A glutamine on a helix of the target, a response regulator transcription factor from Burkholderiales, lay in the middle of the site studied here. Its amide can both donate and accept hydrogen bonds, and its neighbours included nonpolar side chains and an exposed strand edge. The binder was a nanobody.

Target sequence: MPPAYRIAVVESDDLMRQLIVQWLAEAGHTVTVAQPGTLAGLQVDLVIANVSSPRSAAPLVRRLKALQHVPLIVLSARLGRGQGTSAPLIGQLGAAAVLPKPFTHGELMQAVETAMG

Starting nanobody: QVQLVESGGGLVQAGGSLRLSCAASGRTSSIYIMGWFRQAPGKEREIVGAIFWLTGSTYYADSVRGRVTISRDYAQNTVYLQMNSLKPEDTAVYYCAAISGGEVGPFKSPESYNYWGQGTQVTVSS

Predicted complex (target, then binder):
Amino acid sequence: MPPAYRIAVVESDDLMRQLIVQWLAEAGHTVTVAQPGTLAGLQVDLVIANVSSPRSAAPLVRRLKALQHVPLIVLSARLGRGQGTSAPLIGQLGAAAVLPKPFTHGELMQAVETAMG
Amino acid sequence: QVQLVESGGGLVQAGGSLRLSCAASGRTSSIYIMGWFRQAPGKEREIVGAIFWLTGSTYYADSVRGRVTISRDYAQNTVYLQMNSLKPEDTAVYYCAAISGGEVGPFKSPESYNYWGQGTQVTVSS
Repeated sequence: MPPAYRIAVVESDDLMRQLIVQWLAEAGHTVTVAQPGTLAGLQVDLVIANVSSPRSAAPLVRRLKALQHVPLIVLSARLGRGQGTSAPLIGQLGAAAVLPKPFTHGELMQAVETAMG
Repeated sequence: QVQLVESGGGLVQAGGSLRLSCAASGRTSSIYIMGWFRQAPGKEREIVGAIFWLTGSTYYADSVRGRVTISRDYAQNTVYLQMNSLKPEDTAVYYCAAISGGEVGPFKSPESYNYWGQGTQVTVSS
């Protein structure tokens, strides 16, 4: 049986958020829908967060530093595959993976496995 | 908060069909999953199926697969359980349940659901 994780999801787009929640719940994970301001109080194993711009990343960086040793998967339409105008911020976040949007079910599951691995 | 009201239960002969409804009201914008559960006398509550509210994806337990369909009317915040080819072992109280709010636990487990209807009796005679 694969391990079940507690995963926080930060995504403001309703349909994308529910799809992510659906896929993670189907895999047996417990999912907490969060915002950057609520992350620090959570007991989670992994954070999956949308980053739409460098400016929106700053509150996330601050909250993730409070969660020491919790890996991060970044979702973004703006980071592009293999292109990172926000690459320095991703390095500062210590991201375990970056998933450009759109991504598949398999790409999300692989990113979770890699981040927890 | 979320309120759930089931309807449509009753007596039906084996081989028949029945459609249950569950109307959700209150703060329905935070619903992630609606589930149908059943509990026969002397047995534990078991999942019948579930629907992911925004995407419409469905899950069905093996014991009912192929005989039930869950659908939703998103505009009216109502979920349906269509049951066909009913058998006496389908006799139970059927419950509508919701996972709503910020935490979505394992959806096959009744403990993950934080809102429940009062249930509607389904009796299948032979």

All structures and binding outcomes came from predictions of the interface, and none was measured. Numbering is sequential along each chain. Mutated residues always belong to the nanobody, and their contact partners to the target. Initially, CDR1 and CDR2 lay against the helix around that glutamine, Gln22, while CDR3 paired with the strand at Val31 and Val33.

The first candidate was F52L/T55V/G102Y/P106R. Phe52 had packed against Gln22, Ala25 and Glu26, Thr55 had hydrogen-bonded to Gln22, Gly102 had paired with the Val33 backbone, and Pro106 had grazed Thr30. The modelled complex suggested much looser binding than at the start. No reliable pose emerged, leaving the cause unresolved.

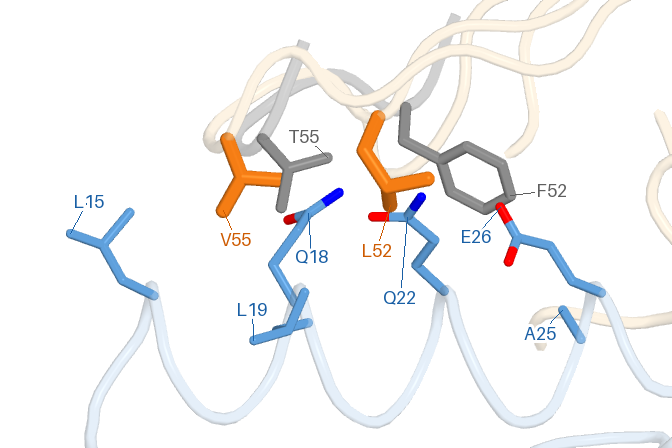
T55V and F52L near target Gln22, Ala25 and Glu26, with old side chains gray, new ones orange and target residues blue. Here and below, any dashes link polar atoms that lie close in one sampled model; only those that persist from model to model count as bonds in the text.

I31T/F52N/S57D/P106E also replaced Phe52, along with light contacts to Gln18 (Ile31), Gln22 (Ser57) and Thr30 (Pro106). It was predicted to reduce affinity greatly and could not be placed with confidence. A small amide may have been a poor substitute for the packing of Phe52.

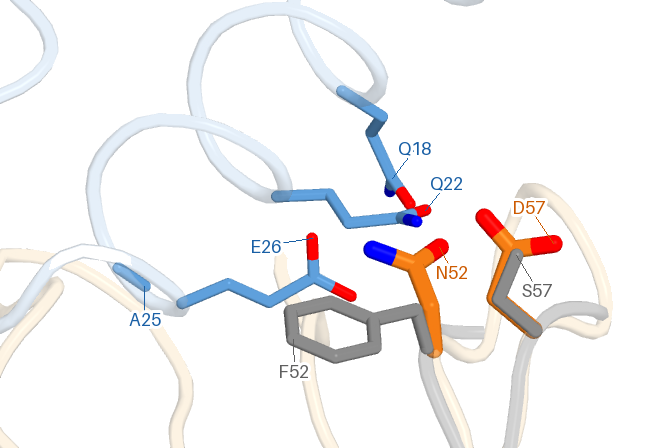
F52N and S57D, laid onto the earlier pose, near target Gln22 and Glu26.

Y32R/S57N/G102A altered the same Ser57 and Gly102, and removed a CDR1 tyrosine that hydrogen-bonded to Arg17 and packed on Gln18 and Val21. Its predicted affinity trailed that of the starting design. Asn57 bonded to Gln22 and Ala102 kept the backbone pairing, but Arg32 sat near the target's Arg17, suggesting repulsion between positive charges.

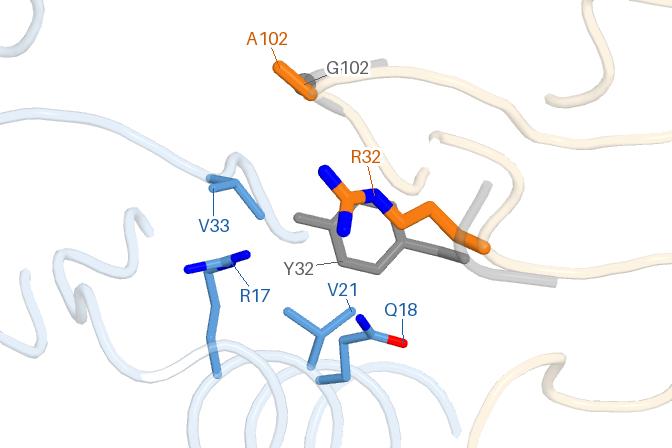
Y32R and G102A with target Arg17, Val21 and Val33.

E103D/V104A shortened two CDR3 residues. Glu103 had skimmed the strand, while Val104 had packed on Val21 and paired with the Val31 backbone. Modelling indicated far looser binding, without a credible pose. Alanine can still make backbone bonds, but may have covered Val21 poorly.

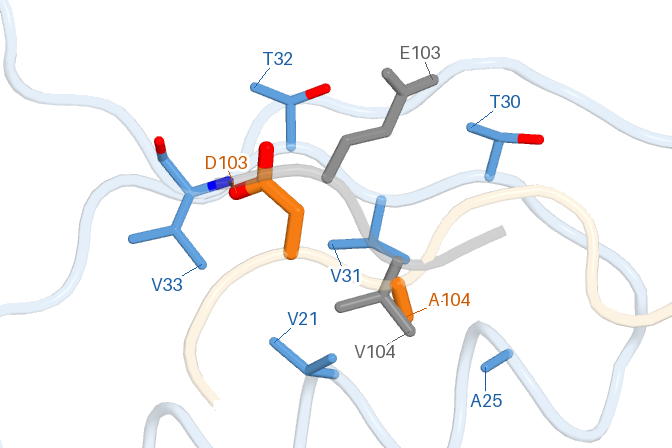
V104A and E103D with target Val21, Val31 and Thr32.

I31T/F52T/E103N/V104T put small polar residues at Ile31, Phe52, Glu103 and Val104, whose contacts spanned helix and strand. Affinity was predicted to fall sharply, and the pose was uncertain. Threonine resembles valine in shape, but its hydroxyl may have suited Val21 badly.

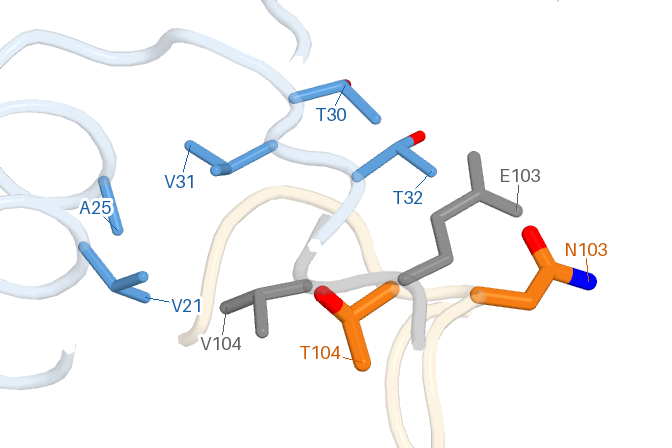
V104T and E103N, laid onto the earlier pose, near target Val21 and Val31.

L54F/F107W enlarged Leu54, which packed on Gln18, and Phe107, which brushed Ala25. Its computed affinity exceeded that of the starting design, making it the best design so far. Phe54 packed on Leu15, Gln18 and Leu19 and made a backbone bond to Gln22. Trp107, whose indole offers a donor that phenylalanine lacks, hydrogen-bonded to the Ala25 backbone. Either mutation could explain the gain.

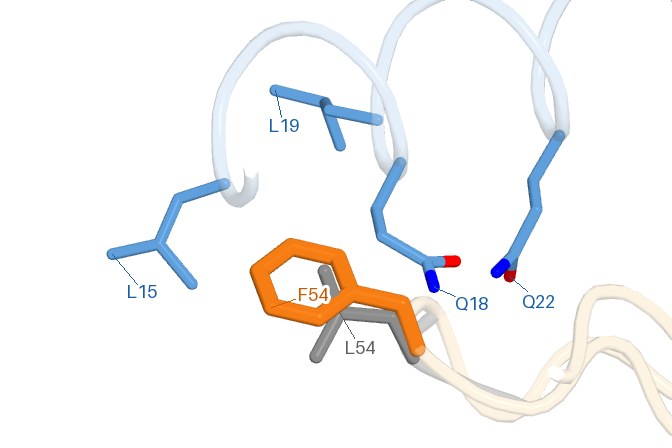
L54F with target Leu15, Gln18 and Leu19, the old binder laid onto the new pose.

F54N/P106V next replaced that phenylalanine and the proline bordering Thr30. The model pointed to much looser binding than in the best design so far and gave no dependable pose. Asparagine probably matched the target's leucines poorly, although losing proline could also have unsettled CDR3.

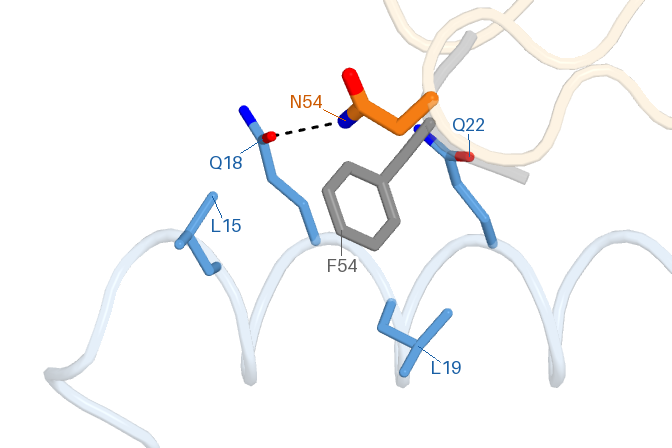
F54N with target Leu15, Gln18 and Leu19.

F52M/T55V/G102M revisited Phe52 on the helix, Thr55 with its backbone bond to Gln22, and Gly102 opposite Val33. It was predicted to enhance affinity, and all three mutations were carried forward. Met52 packed on Gln22 and Glu26, though not Ala25. Val55 and Met102 kept their backbone bonds while adding packing, on Gln22 and Trp23 and on Val33 respectively. The nanobody's Tyr32 also regained its bond to Arg17, and Pro106 settled against Thr30. Extra nonpolar contact around intact hydrogen bonds was a plausible explanation.

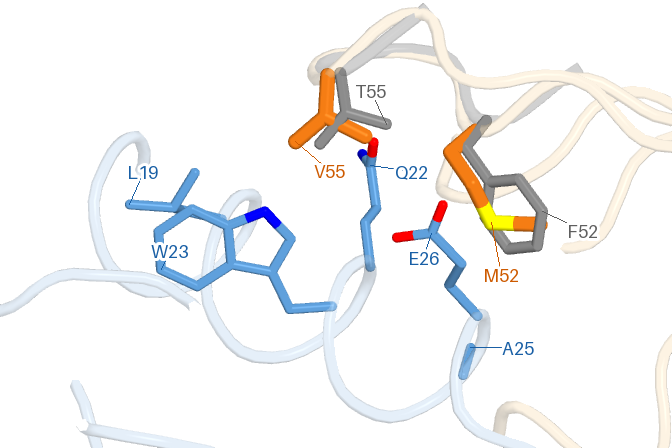
T55V and F52M with target Gln22, Trp23 and Glu26.

S29D/Y32W/V55L/P106A changed Ser29, whose backbone bonded to Gln18, and the residues contacting Arg17 (Tyr32), Trp23 (Val55) and Thr30 (Pro106). Its predicted affinity fell far short of the best design so far. No pose was convincing, though larger side chains at 32 and 55 might have crowded the helix.

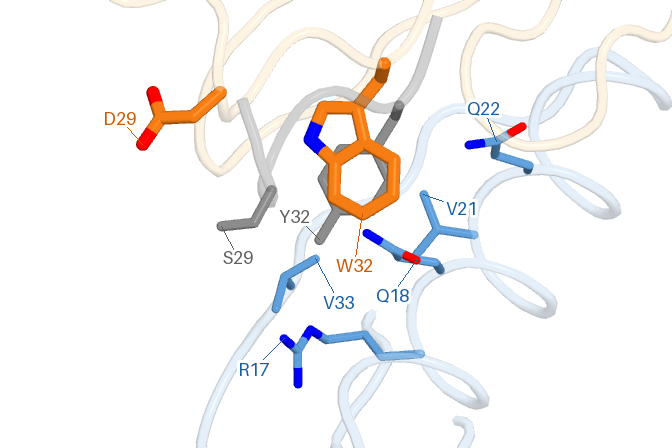
Y32W and S29D with target Arg17, Gln18 and Val21.

Y32N/W53D/F54Y/G101A replaced three aromatics that each made a backbone bond to Gln22, plus a glycine at the edge of Val33. Modelling suggested greatly loosened binding, with no trustworthy placement. Loss of the Tyr32 ring and a new hydroxyl near the target's leucines were both possible causes.

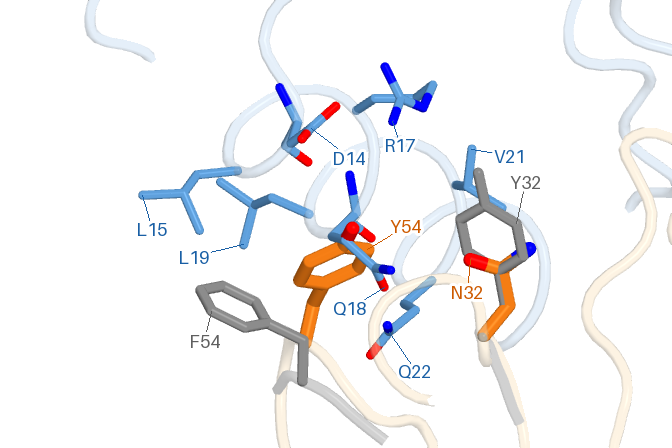
F54Y and Y32N, laid onto the earlier pose, near target Leu15, Arg17 and Leu19.

Y32F/I33L/F54A removed the hydroxyl available to Arg17 and the ring covering Leu15 and Leu19, and changed the nanobody's Ile33, which just reached Ala25. Predicted affinity dropped steeply, and the complex was poorly defined. Alanine was probably too short to reach the leucines, though its effect was not isolated.

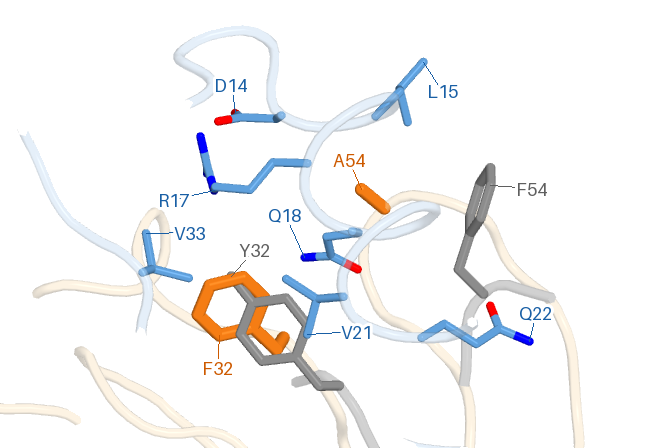
Y32F and F54A with target Leu15, Arg17 and Gln18.

Y32M/I33T/F54Y/S57E altered the same three positions and Ser57, now hydrogen-bonded to Glu26. Its computed affinity lay far below that of the best design so far. The pose shifted toward Gln18. Met32 lacked the Arg17 bond, Tyr54 left the leucines for Asp14 and Gln18, and Glu57 made no stable contact, perhaps because the target's Glu26 repelled it.

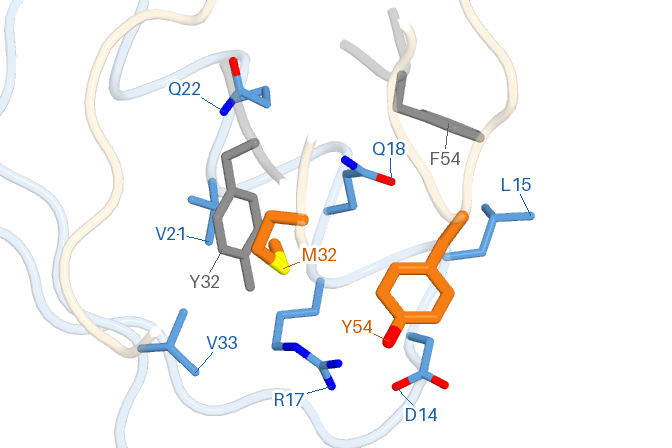
Y32M and F54Y with target Asp14, Arg17 and Gln18.

S29Q/W53S/F54L/M102L changed Ser29 and Trp53, backbone-bonded to Gln18 and Gln22 respectively, along with Phe54 on the leucines and Met102 on Val33. The modelled complex suggested tighter binding, and all four mutations were kept. Every backbone bond at these positions survived, and Ser53 added a side-chain bond to Gln22, a possible source of the gain. Leu102 still packed on Val33. Leu54 covered Gln18 and Leu19 without Leu15, so a ring was apparently dispensable there.

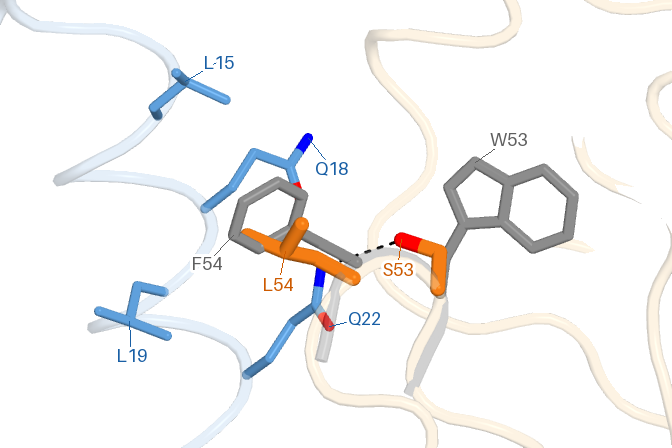
F54L and W53S with target Gln18, Leu19 and Gln22.

S30Q/E103L/V104W replaced Ser30, marginally in contact with Gln18, Glu103, now hydrogen-bonded to the target's Thr32, and Val104 against Val21. It was predicted to reduce affinity greatly, and no firm pose was found. Leucine could not supply that side-chain bond, and tryptophan may have been too bulky between helix and strand.

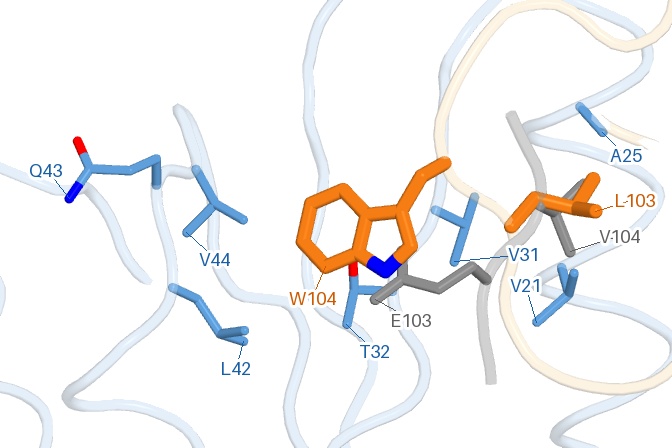
V104W and E103L, laid onto the earlier pose, near target Val21, Val31 and Thr32.

Y32F/S53T/L102S modified the side chains bonding to Arg17 and Gln22 and the one packing on Val33. Its predicted affinity trailed the best design so far by a wide margin. Phe32 lost the Arg17 bond, Thr53 merely brushed Gln18, and Ser102 kept only its backbone pairing. Leu54 moved from Leu19 toward Asp14, suggesting that the lost contacts had together held the loops in register.

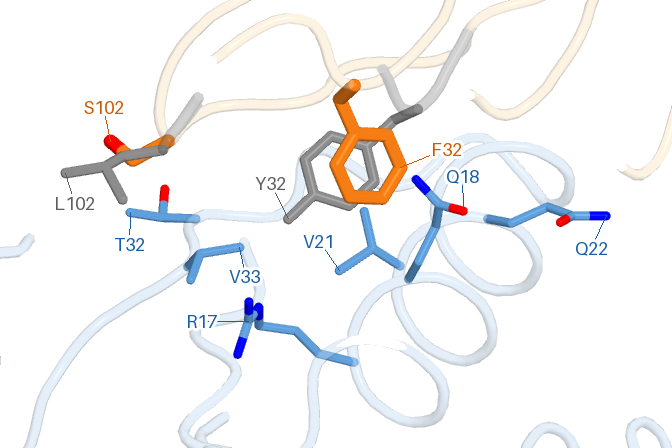
Y32F and L102S with target Arg17, Gln22 and Val33.

The best design overall came from S29Q/W53S/F54L/M102L and retained F52M, T55V, G102L and F107W relative to the start, alongside S29Q and W53S. Its interface was modelled confidently, and its predicted binding was far stronger than that of the starting nanobody.

Final nanobody: QVQLVESGGGLVQAGGSLRLSCAASGRTQSIYIMGWFRQAPGKEREIVGAIMSLVGSTYYADSVRGRVTISRDYAQNTVYLQMNSLKPEDTAVYYCAAISGLEVGPWKSPESYNYWGQGTQVTVSS

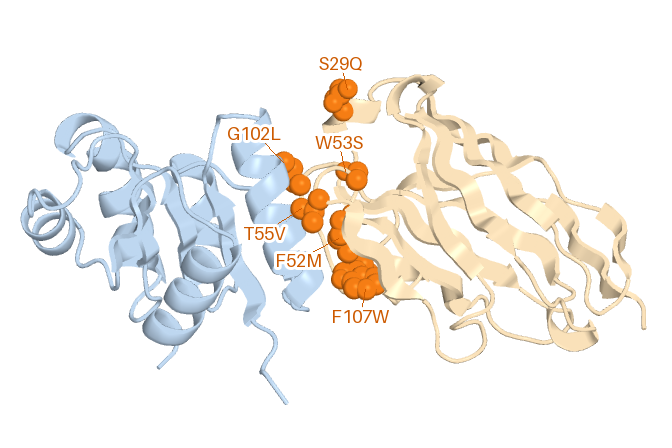
The final complex, with the target pale blue, the nanobody pale orange and side chains differing from the start as orange spheres.

The predictions favored a binder that surrounded the target's Gln22 with backbone hydrogen bonds and a serine at 53, while pairing CDR3 with the strand at Val31 and Val33. Tyrosine at 32 supplied both a ring for Val21 and a hydroxyl for Arg17, and every candidate replacing it fared worse. Nonpolar side chains suited the packing positions: methionine at 52, leucine or phenylalanine at 54, valine at 55 and 104, and leucine or methionine at 102. Ser57, Glu103 and Trp107 provided hydrogen bonds to Glu26, Thr32 and Ala25, and Pro106 rested on Thr30.

The predictions disfavored positive charge near Arg17, acidic residues at 57, small or polar residues at 54, and replacement of Glu103, Val104 or Pro106. Because every candidate combined several mutations, these preferences remained inferences about the individual positions.